Mutating an antibody Fv against a Bacillus thioredoxin family protein

The starting design was an antibody Fv that lay across a thioredoxin family protein from the Bacillus cereus group, with VH mostly on strands and loops and VL on a neighbouring helix.

Target sequence: MIQIIDFYRDGCEPCNKLSVELDKVKEAYGDKVVIDKINAETHPDIAAAHGIMGVPVIKMYVGEEVVYQGKGYHPYELLEAKIEENL

Starting design: VH: EVQLVESGGGLVQPGGSLRLSCAASGFTLSDYQMHWVRQAPGKGLEWVAYIDADLGTISYADSVKGRFTISADTSKNTAYLQMNSLRAEDTAVYYCARDGGYDDDYGDYNVRHYLAYWGQGTLVTVSS VL: DIQMTQSPSSLSASVGDRVTITCRASQSVANFLAWYQQKPGKAPKLLIYSADTLQSGVPSRFSGSRSGTDFTLTISSLQPEDFATYYCQQSISTPWTFGQGTKVEIK

Structure prediction before any mutation:
Amino acid sequence: MIQIIDFYRDGCEPCNKLSVELDKVKEAYGDKVVIDKINAETHPDIAAAHGIMGVPVIKMYVGEEVVYQGKGYHPYELLEAKIEENL
Amino acid sequence: EVQLVESGGGLVQPGGSLRLSCAASGFTLSDYQMHWVRQAPGKGLEWVAYIDADLGTISYADSVKGRFTISADTSKNTAYLQMNSLRAEDTAVYYCARDGGYDDDYGDYNVRHYLAYWGQGTLVTVSS
Amino acid sequence: DIQMTQSPSSLSASVGDRVTITCRASQSVANFLAWYQQKPGKAPKLLIYSADTLQSGVPSRFSGSRSGTDFTLTISSLQPEDFATYYCQQSISTPWTFGQGTKVEIK
């Protein structure tokens, strides 16, 4: 099972585009993937603990291990590739 | 000005070791993914490994896993490739390369997964 | 691993000719495909990234396109300085893989 954390803020156009692609990931992978979204503006302590200095940022985990981090918009095909590398 | 300068190549016997260096200037190494790509004489390009020094993520081609170790020293702005248990098929010019990196913001720069800057390469010859 | 198959392996053409090189991925790579030019004794030089985006400083006679898993590099009017070996490369997943190369020779 892969956990994805999506760090975003309100009013962020690339964040909104990424959210659409993450919806496709959830539909395609079901229970194999858990997607959590963290508003970095309203949770600055959590963002700082993860080293987040801008948005959007995706972190992917297997257990407690970070297996991928990416900044900016990700099309579905890139998200799929990173998930498949770690299933 | 972005520059990458490889060093450490040479002649080594099978089973031997070499350490390659890639000295970077004009950018902060930890802001980018650094790659090693090799080319055997008269052959095509083969991706070897990358490191993201900020995230700490590393990946290797299957042909070198367990024998090669990529690393970075951010205080020296230098990436390294430690090559152990060398084989004849490791004979190649080894290039270091940097990805396209970030735009001025986090727009769609992540889709710029390509090797924008290359060093001139260093030759490794593995021969008895 | 994603295999990148280039064709042709080599070609000969005259100055002014339109040259087309193709690259086929064994599975979807979306737009994560780059084209490189390499001259003898030199490092590769990036020409095109994201399948169709021209790198800064690259002449406009170079272009790239995608149809599904098929990618094309086109040189609209071949110049003497364009004889080189050309490589495609996918970057959607590790290991990153290159096509085997296409050598372009001027007649």

Numbering is sequential along each chain, and residues without a VH or VL label belong to the target. In CDR-H2, VH Leu55 rested on Gln69. In CDR-H3, VH Tyr102 met Lys71, VH Tyr106 covered Gly54, Val55, Pro56 and Lys71, and VH His113 reached Leu78. VL Ala30, VL Phe32 and VL Ile92 lined the surface formed by Pro75, Glu77, Leu78 and Ala81, while the VL Thr94 backbone hydrogen-bonded to Glu85. All structures and binding effects here were computed from a model's assessment of the interface, not measured.

1. VL Ser93Lys replaced a CDR-L3 serine that grazed Ala81 and Glu85. Computed binding was essentially unchanged, and the baseline stayed. The lysine leaned on Ala81 but formed no salt bridge with Glu85, so its charge apparently went unused.

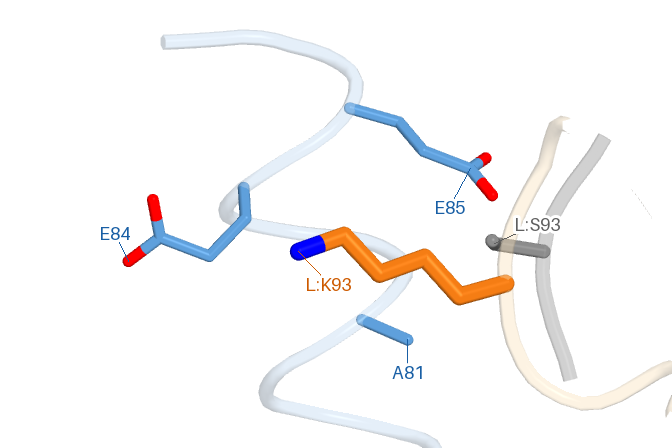
VL Ser93Lys near Ala81, Glu84 and Glu85, with the old side chain gray, the new one orange and target residues blue. Only one of the repeated predictions is pictured each time, with dashes for its possible hydrogen bonds; the text follows the consensus of the predictions, so the two can differ.

2. VH Gly107Ala/VL Phe32Leu/VL Ser93Asn changed a glycine skimming Pro14, Gly72 and Tyr73, the ring on Pro75 and Leu78, and the same serine. The variant was predicted to weaken binding. The leucine kept only Leu78, the other two gained nothing, and VL Thr94 lost its bond to Glu85. Uncovering Pro75 may have contributed.

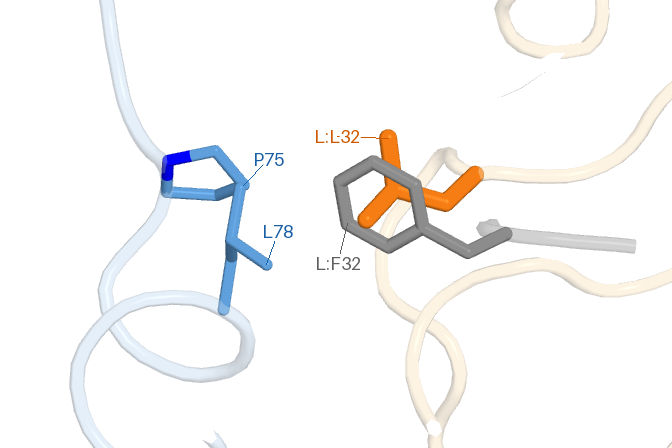
VL Phe32Leu beside Pro75 and Leu78.

3. VL Thr94Arg altered the residue whose backbone bonded to Glu85. Predicted binding held level, and the mutation was not kept. The arginine preserved that bond and added a salt bridge to Glu85, but repulsion from nearby Lys82 may have cancelled the benefit.

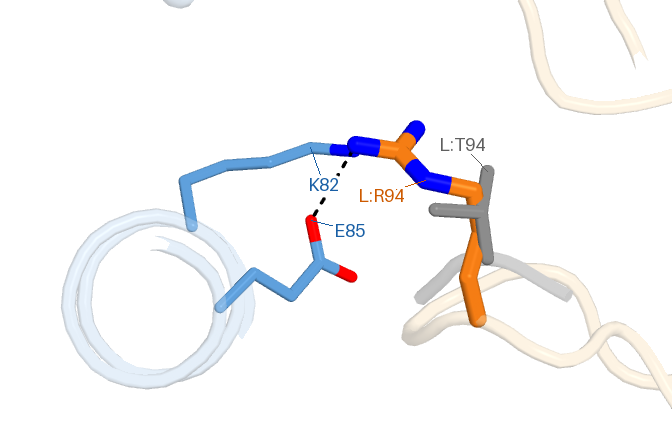
VL Thr94Arg with Lys82 and Glu85.

4. VL Ala30Leu enlarged the CDR-L1 residue resting on Glu77. Computed binding fell sharply, and the Fv could no longer be placed reliably. Perhaps a larger side chain with no polar group sits poorly beside a carboxylate.

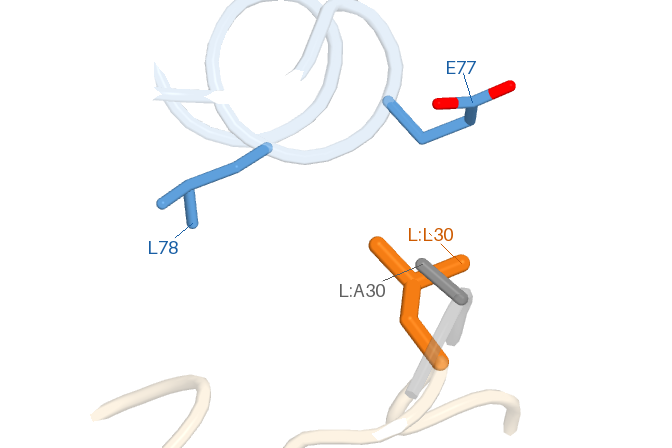
VL Ala30Leu next to Glu77 and Leu78.

5. VH Leu55Asp/VH Gly107Asp/VL Phe32Asp replaced the leucine on Gln69, the glycine near Pro14 and the ring on Pro75 and Leu78. A large loss of binding was predicted, with no dependable docking geometry. Burying carboxylates against nonpolar surface is costly, which could explain it, though no single mutation can be blamed.

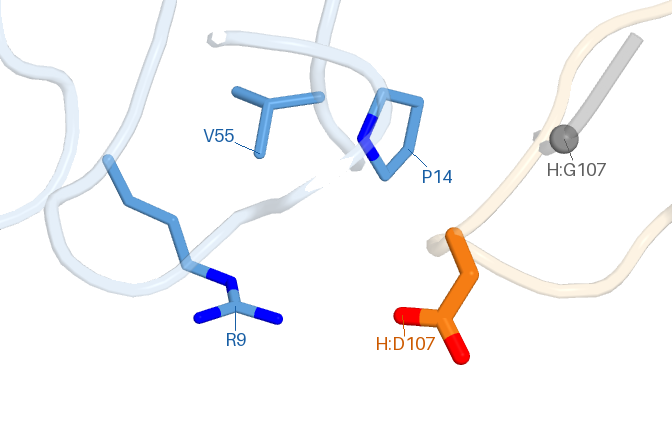
VH Gly107Asp, overlaid on the baseline pose, near Arg9, Pro14 and Val55.

6. VH Leu55Tyr/VH Tyr102Asn/VH Tyr106Asp changed the Gln69 contact and both tyrosines on Lys71, one of which also covered Gly54 to Pro56. Computed binding hardly moved, so the baseline stood. VH Tyr55 still met Gln69, while both new CDR-H3 residues disengaged. The Fv shifted, and contacts from VH Thr57 to Tyr68, VH Tyr109 to Pro14 and VH Val111 to His74 seemingly compensated.

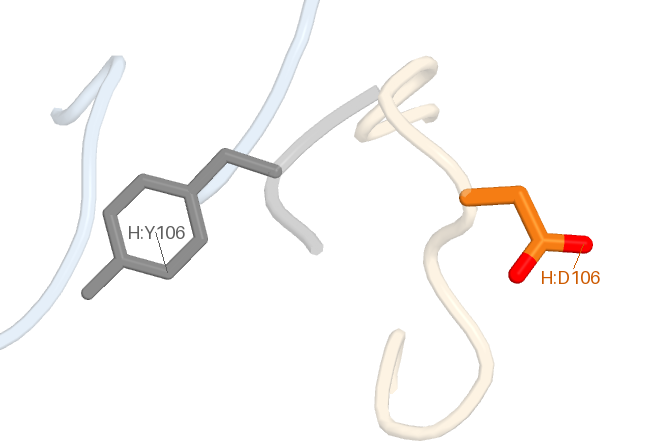
VH Tyr106Asp, with the baseline overlaid on the variant's pose and no target residue close enough to draw.

7. VH Thr57Val/VH Tyr109Ala/VL Ala30Asn replaced a threonine brushing Val66 and Val67, a tyrosine brushing Lys71 and Gly72, and the alanine on Glu77. This variant was predicted to strengthen binding and became the baseline. VH Val57 settled against Val67, VH Ala109 grazed Tyr73, and VL Asn30 touched Pro75 and hydrogen-bonded to Glu77. VL Thr94 also gained a further bond to Glu85. Matching nonpolar with nonpolar and donor with acceptor probably helped, but the contributions cannot be separated.

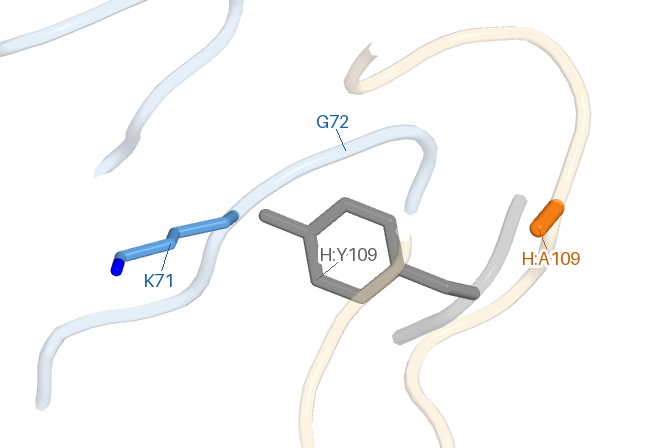
VH Tyr109Ala beside Lys71 and Gly72.

8. VH Tyr106Ile/VH Asp108Glu/VL Phe32Thr changed the tyrosine now on Gly54, Val55, Val57 and Lys71, an aspartate with no lasting contact, and the ring on Pro75 and Leu78. Computed binding dropped steeply, leaving the pose uncertain. Removing two aromatic contacts together was a plausible cause.

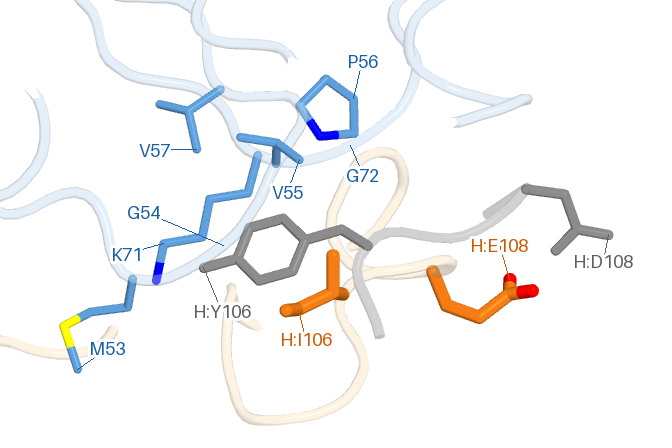
VH Tyr106Ile/VH Asp108Glu, overlaid on the baseline pose, near target residues Met53 to Val57, Lys71 and Gly72.

9. VH Val57Arg/VL Ser93His exchanged the valine on Val67 and the serine near Ala81 and Glu85. Predicted binding went down. The arginine kept Val67 and hydrogen-bonded to Asn86, and the histidine lay against Ala81, so the contacts did not explain the loss.

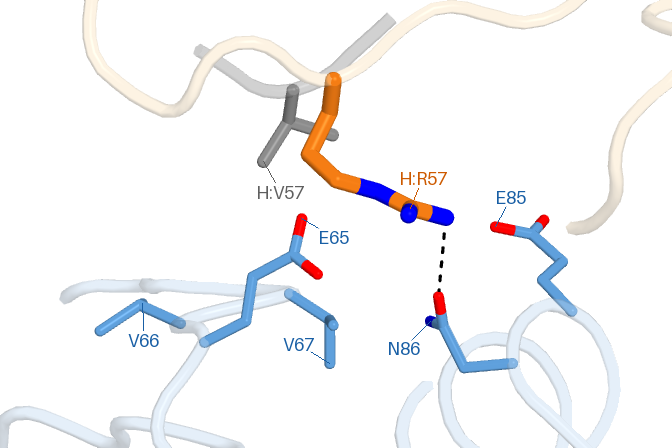
VH Val57Arg among Glu65, Val66, Val67, Glu85 and Asn86.

10. VH Tyr102Lys/VH Tyr106Ser/VL Ser28Gly removed both tyrosines on Lys71 and a serine just reaching Glu77. The combination was predicted to weaken binding greatly. Of the new residues, only VH Ser106 made even a glancing contact, with Gly72. Lost aromatic packing was the likely reason, this time without the compensating contacts of variant 6.

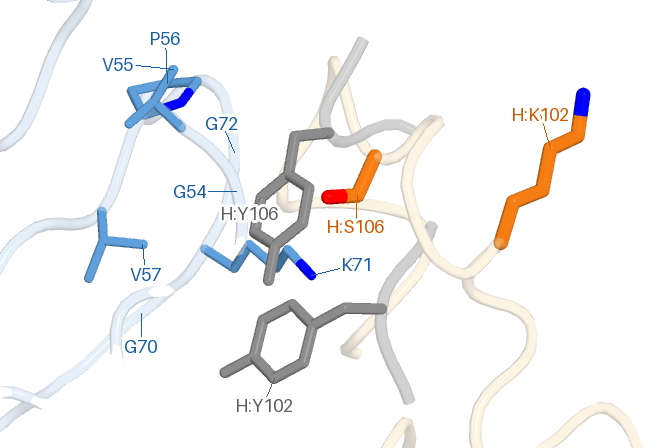
VH Tyr102Lys/VH Tyr106Ser facing target residues Gly54 to Val57 and Gly70 to Gly72.

11. VH Leu55Val shortened the side chain on Gln69. Computed binding rose sharply, making this the baseline. The valine touched both Val66 and Gln69, and VH Val57 also reached Val66. VH Asp54 hydrogen-bonded to Gln69, and VH Gln33 to its backbone. The compact branched residue probably let VH seat better on the strand, outweighing contacts lost from VH Tyr106 to target Val55 and Lys71, and from VL Asn30 to Pro75.

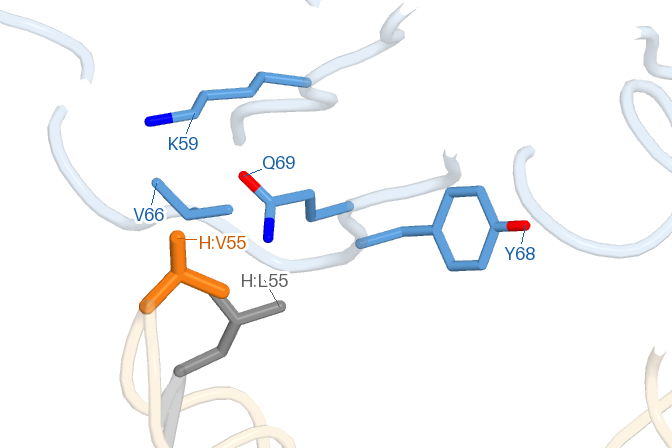
VH Leu55Val with Lys59, Val66, Tyr68 and Gln69.

12. VH Asp52Asn/VL Asn30Gln/VL Ser93Asp altered a light contact with Gln69 and two residues now hydrogen-bonded to Glu77 and Glu85, respectively. Binding was predicted to be much weaker, and no trustworthy pose emerged. Aspartate may have repelled Glu85, and the longer glutamine may have misplaced its amide.

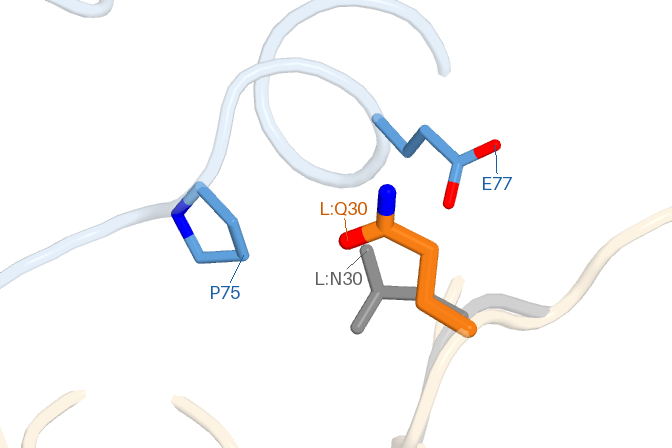
VL Asn30Gln, overlaid on the baseline pose, beside Pro75 and Glu77.

13. VL Ser28Leu replaced a serine that by now hydrogen-bonded to Glu77. Computed binding declined. The leucine found no stable partner, and VL Asn30 lost its packing against Glu77, suggesting that the serine had helped hold CDR-L1 on the helix.

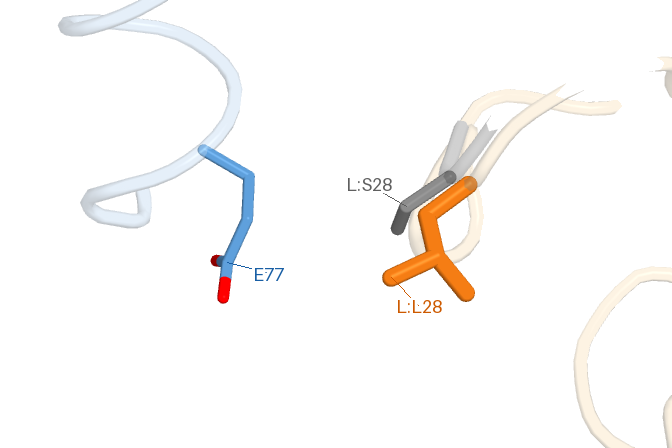
VL Ser28Leu near Glu77.

14. VH Val55Arg/VH Asn110Asp changed the valine on Val66 and Gln69 and an asparagine grazing Tyr73. Predicted binding plunged, and the Fv had no convincing placement. A long cation may fit badly at this partly nonpolar site near Lys59 and Lys71, although the aspartate could share the blame.

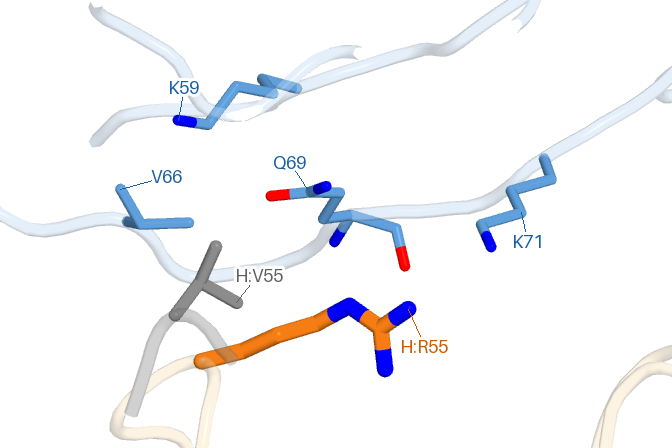
VH Val55Arg with Lys59, Val66, Gln69 and Lys71.

15. VH Val111Leu/VL Ser28Gly/VL Ser93Arg replaced a valine that touched His74 and paired its backbone with that of Tyr73, plus the serines bonded to Glu77 and Glu85. Computed binding went down. In a shifted pose, the leucine and glycine made no lasting contact and the arginine rested on Ala81. VH Tyr106 regained packing, but VH Gln33 and VH His113 lost bonds to Gln69 and Tyr68, and VH Ala109 left Pro14. The broken hydrogen bonds probably outweighed the gains.

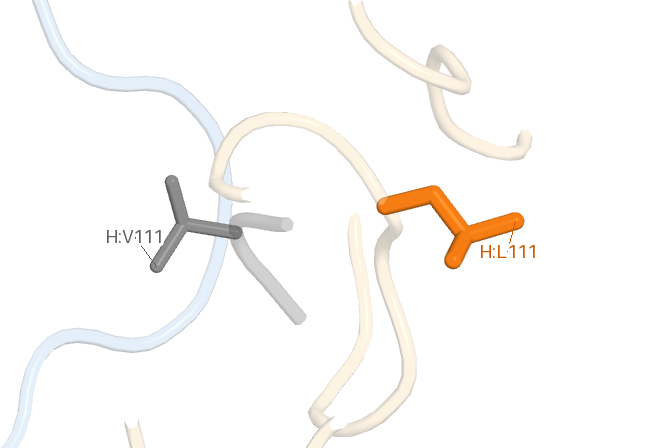
VH Val111Leu, with the baseline overlaid on the variant's pose and no target residue within drawing range.

16. VH Val55Leu/VH Asn110Thr/VL Asn30Gly reverted the valine on Val66 and Gln69 and changed the asparagines at Tyr73 and Glu77. The prediction was a large weakening of binding. The Fv moved, with the threonine meeting Pro75 and both VH Tyr102 and VH Tyr106 adding contacts to Lys71, but the glycine let go of Glu77. The Val66 packing and Gln69 bonds gained in variant 11 vanished, consistent with their depending on VH Val55.

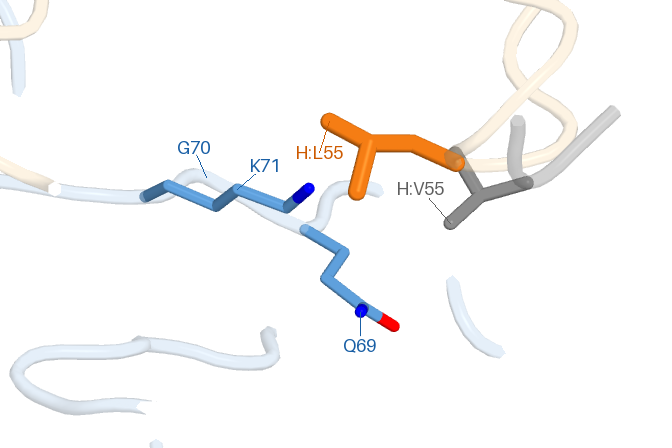
VH Val55Leu near Gln69, Gly70 and Lys71, with the baseline overlaid on the variant's pose.

17. VH Tyr102Trp/VL Asn30Tyr enlarged the ring on Lys71 and Gly72 and the residue bonded to Glu77. Computed binding went up, and the pair entered the baseline. The tryptophan extended onto target Gly54 and Val55, the tyrosine covered Pro75 and Glu77, and VL Ile92 reached Ala81. Broader packing from one or both rings apparently outweighed the hydrogen bonds lost at VH Gln33, VL Ser28 and VL position 30.

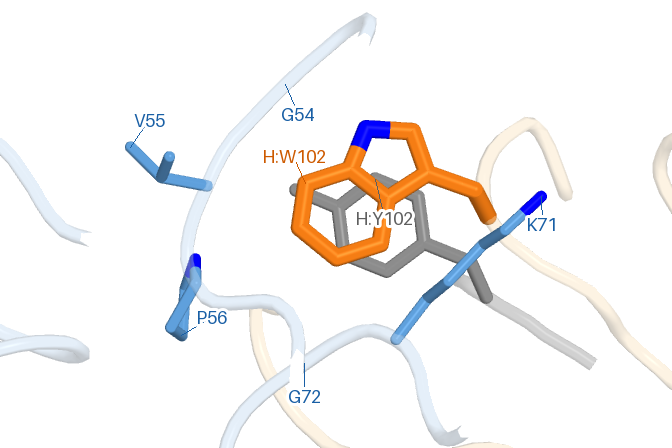
VH Tyr102Trp beside target Gly54, Val55, Pro56, Lys71 and Gly72.

18. VH Asp52Leu/VL Phe32Leu replaced an aspartate now hydrogen-bonded to Gln69 and the ring on Pro75 and Leu78. This was predicted to weaken binding. VH Leu52 only brushed Gln69, and VL Leu32 again missed Pro75. VH Asp54 and VH Asp31 lost bonds to Gln69 and Lys71, and VL Ile92 left Ala81, so either mutation could have been responsible.

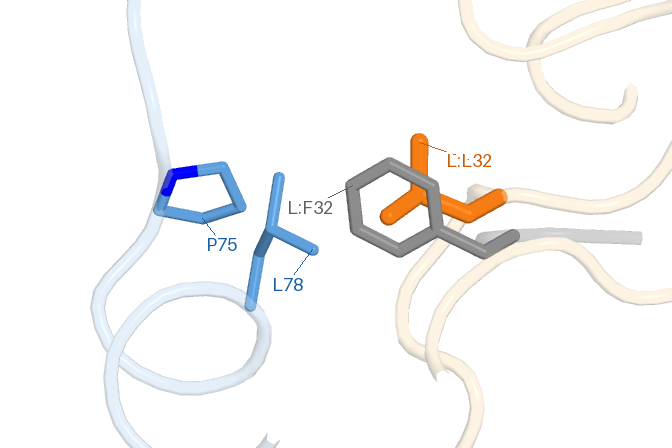
VL Phe32Leu with Pro75 and Leu78.

The best design was variant 17, carrying VH Leu55Val/VH Thr57Val/VH Tyr102Trp/VH Tyr109Ala/VL Ala30Tyr relative to the start. Its interface was confidently modelled, and its predicted binding was far stronger than that of the starting design.

Final design: VH: EVQLVESGGGLVQPGGSLRLSCAASGFTLSDYQMHWVRQAPGKGLEWVAYIDADVGVISYADSVKGRFTISADTSKNTAYLQMNSLRAEDTAVYYCARDGGWDDDYGDANVRHYLAYWGQGTLVTVSS VL: DIQMTQSPSSLSASVGDRVTITCRASQSVYNFLAWYQQKPGKAPKLLIYSADTLQSGVPSRFSGSRSGTDFTLTISSLQPEDFATYYCQQSISTPWTFGQGTKVEIK

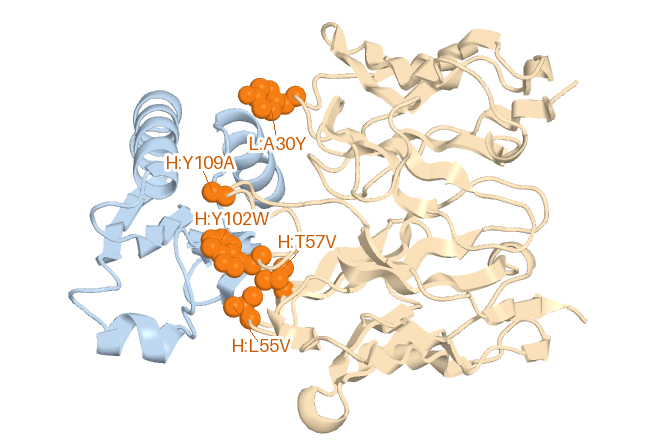
The final complex, with the target pale blue, the Fv pale orange and side chains that differ from the start as orange spheres.

On the Val66 to Gln69 strand, the predictions favored compact nonpolar residues at VH 55 and VH 57, with VH Asp52 and VH Asp54 hydrogen-bonding to Gln69. VH Leu55Val was the only gain traced to a single mutation. Over the target loops, they favored a broad aromatic at VH 102 and backbone pairing with Tyr73 from VH Ala109 and VH Val111, with VH His113 bridging Tyr68 and Leu78.

Along the helix, the favored arrangement had VL Tyr30 and VL Phe32 over Pro75, VL Ile92 on Leu78 and Ala81, and small hydroxyl residues at VL 93 and VL 94 bonding to Glu85. The predictions argued against leucine at VL 28 or VL 30. Less directly, through combined mutations, they argued against losing the VL Phe32 ring or placing charge at VH 55 or VH 57. Adding positive charge near Glu85 brought no predicted benefit.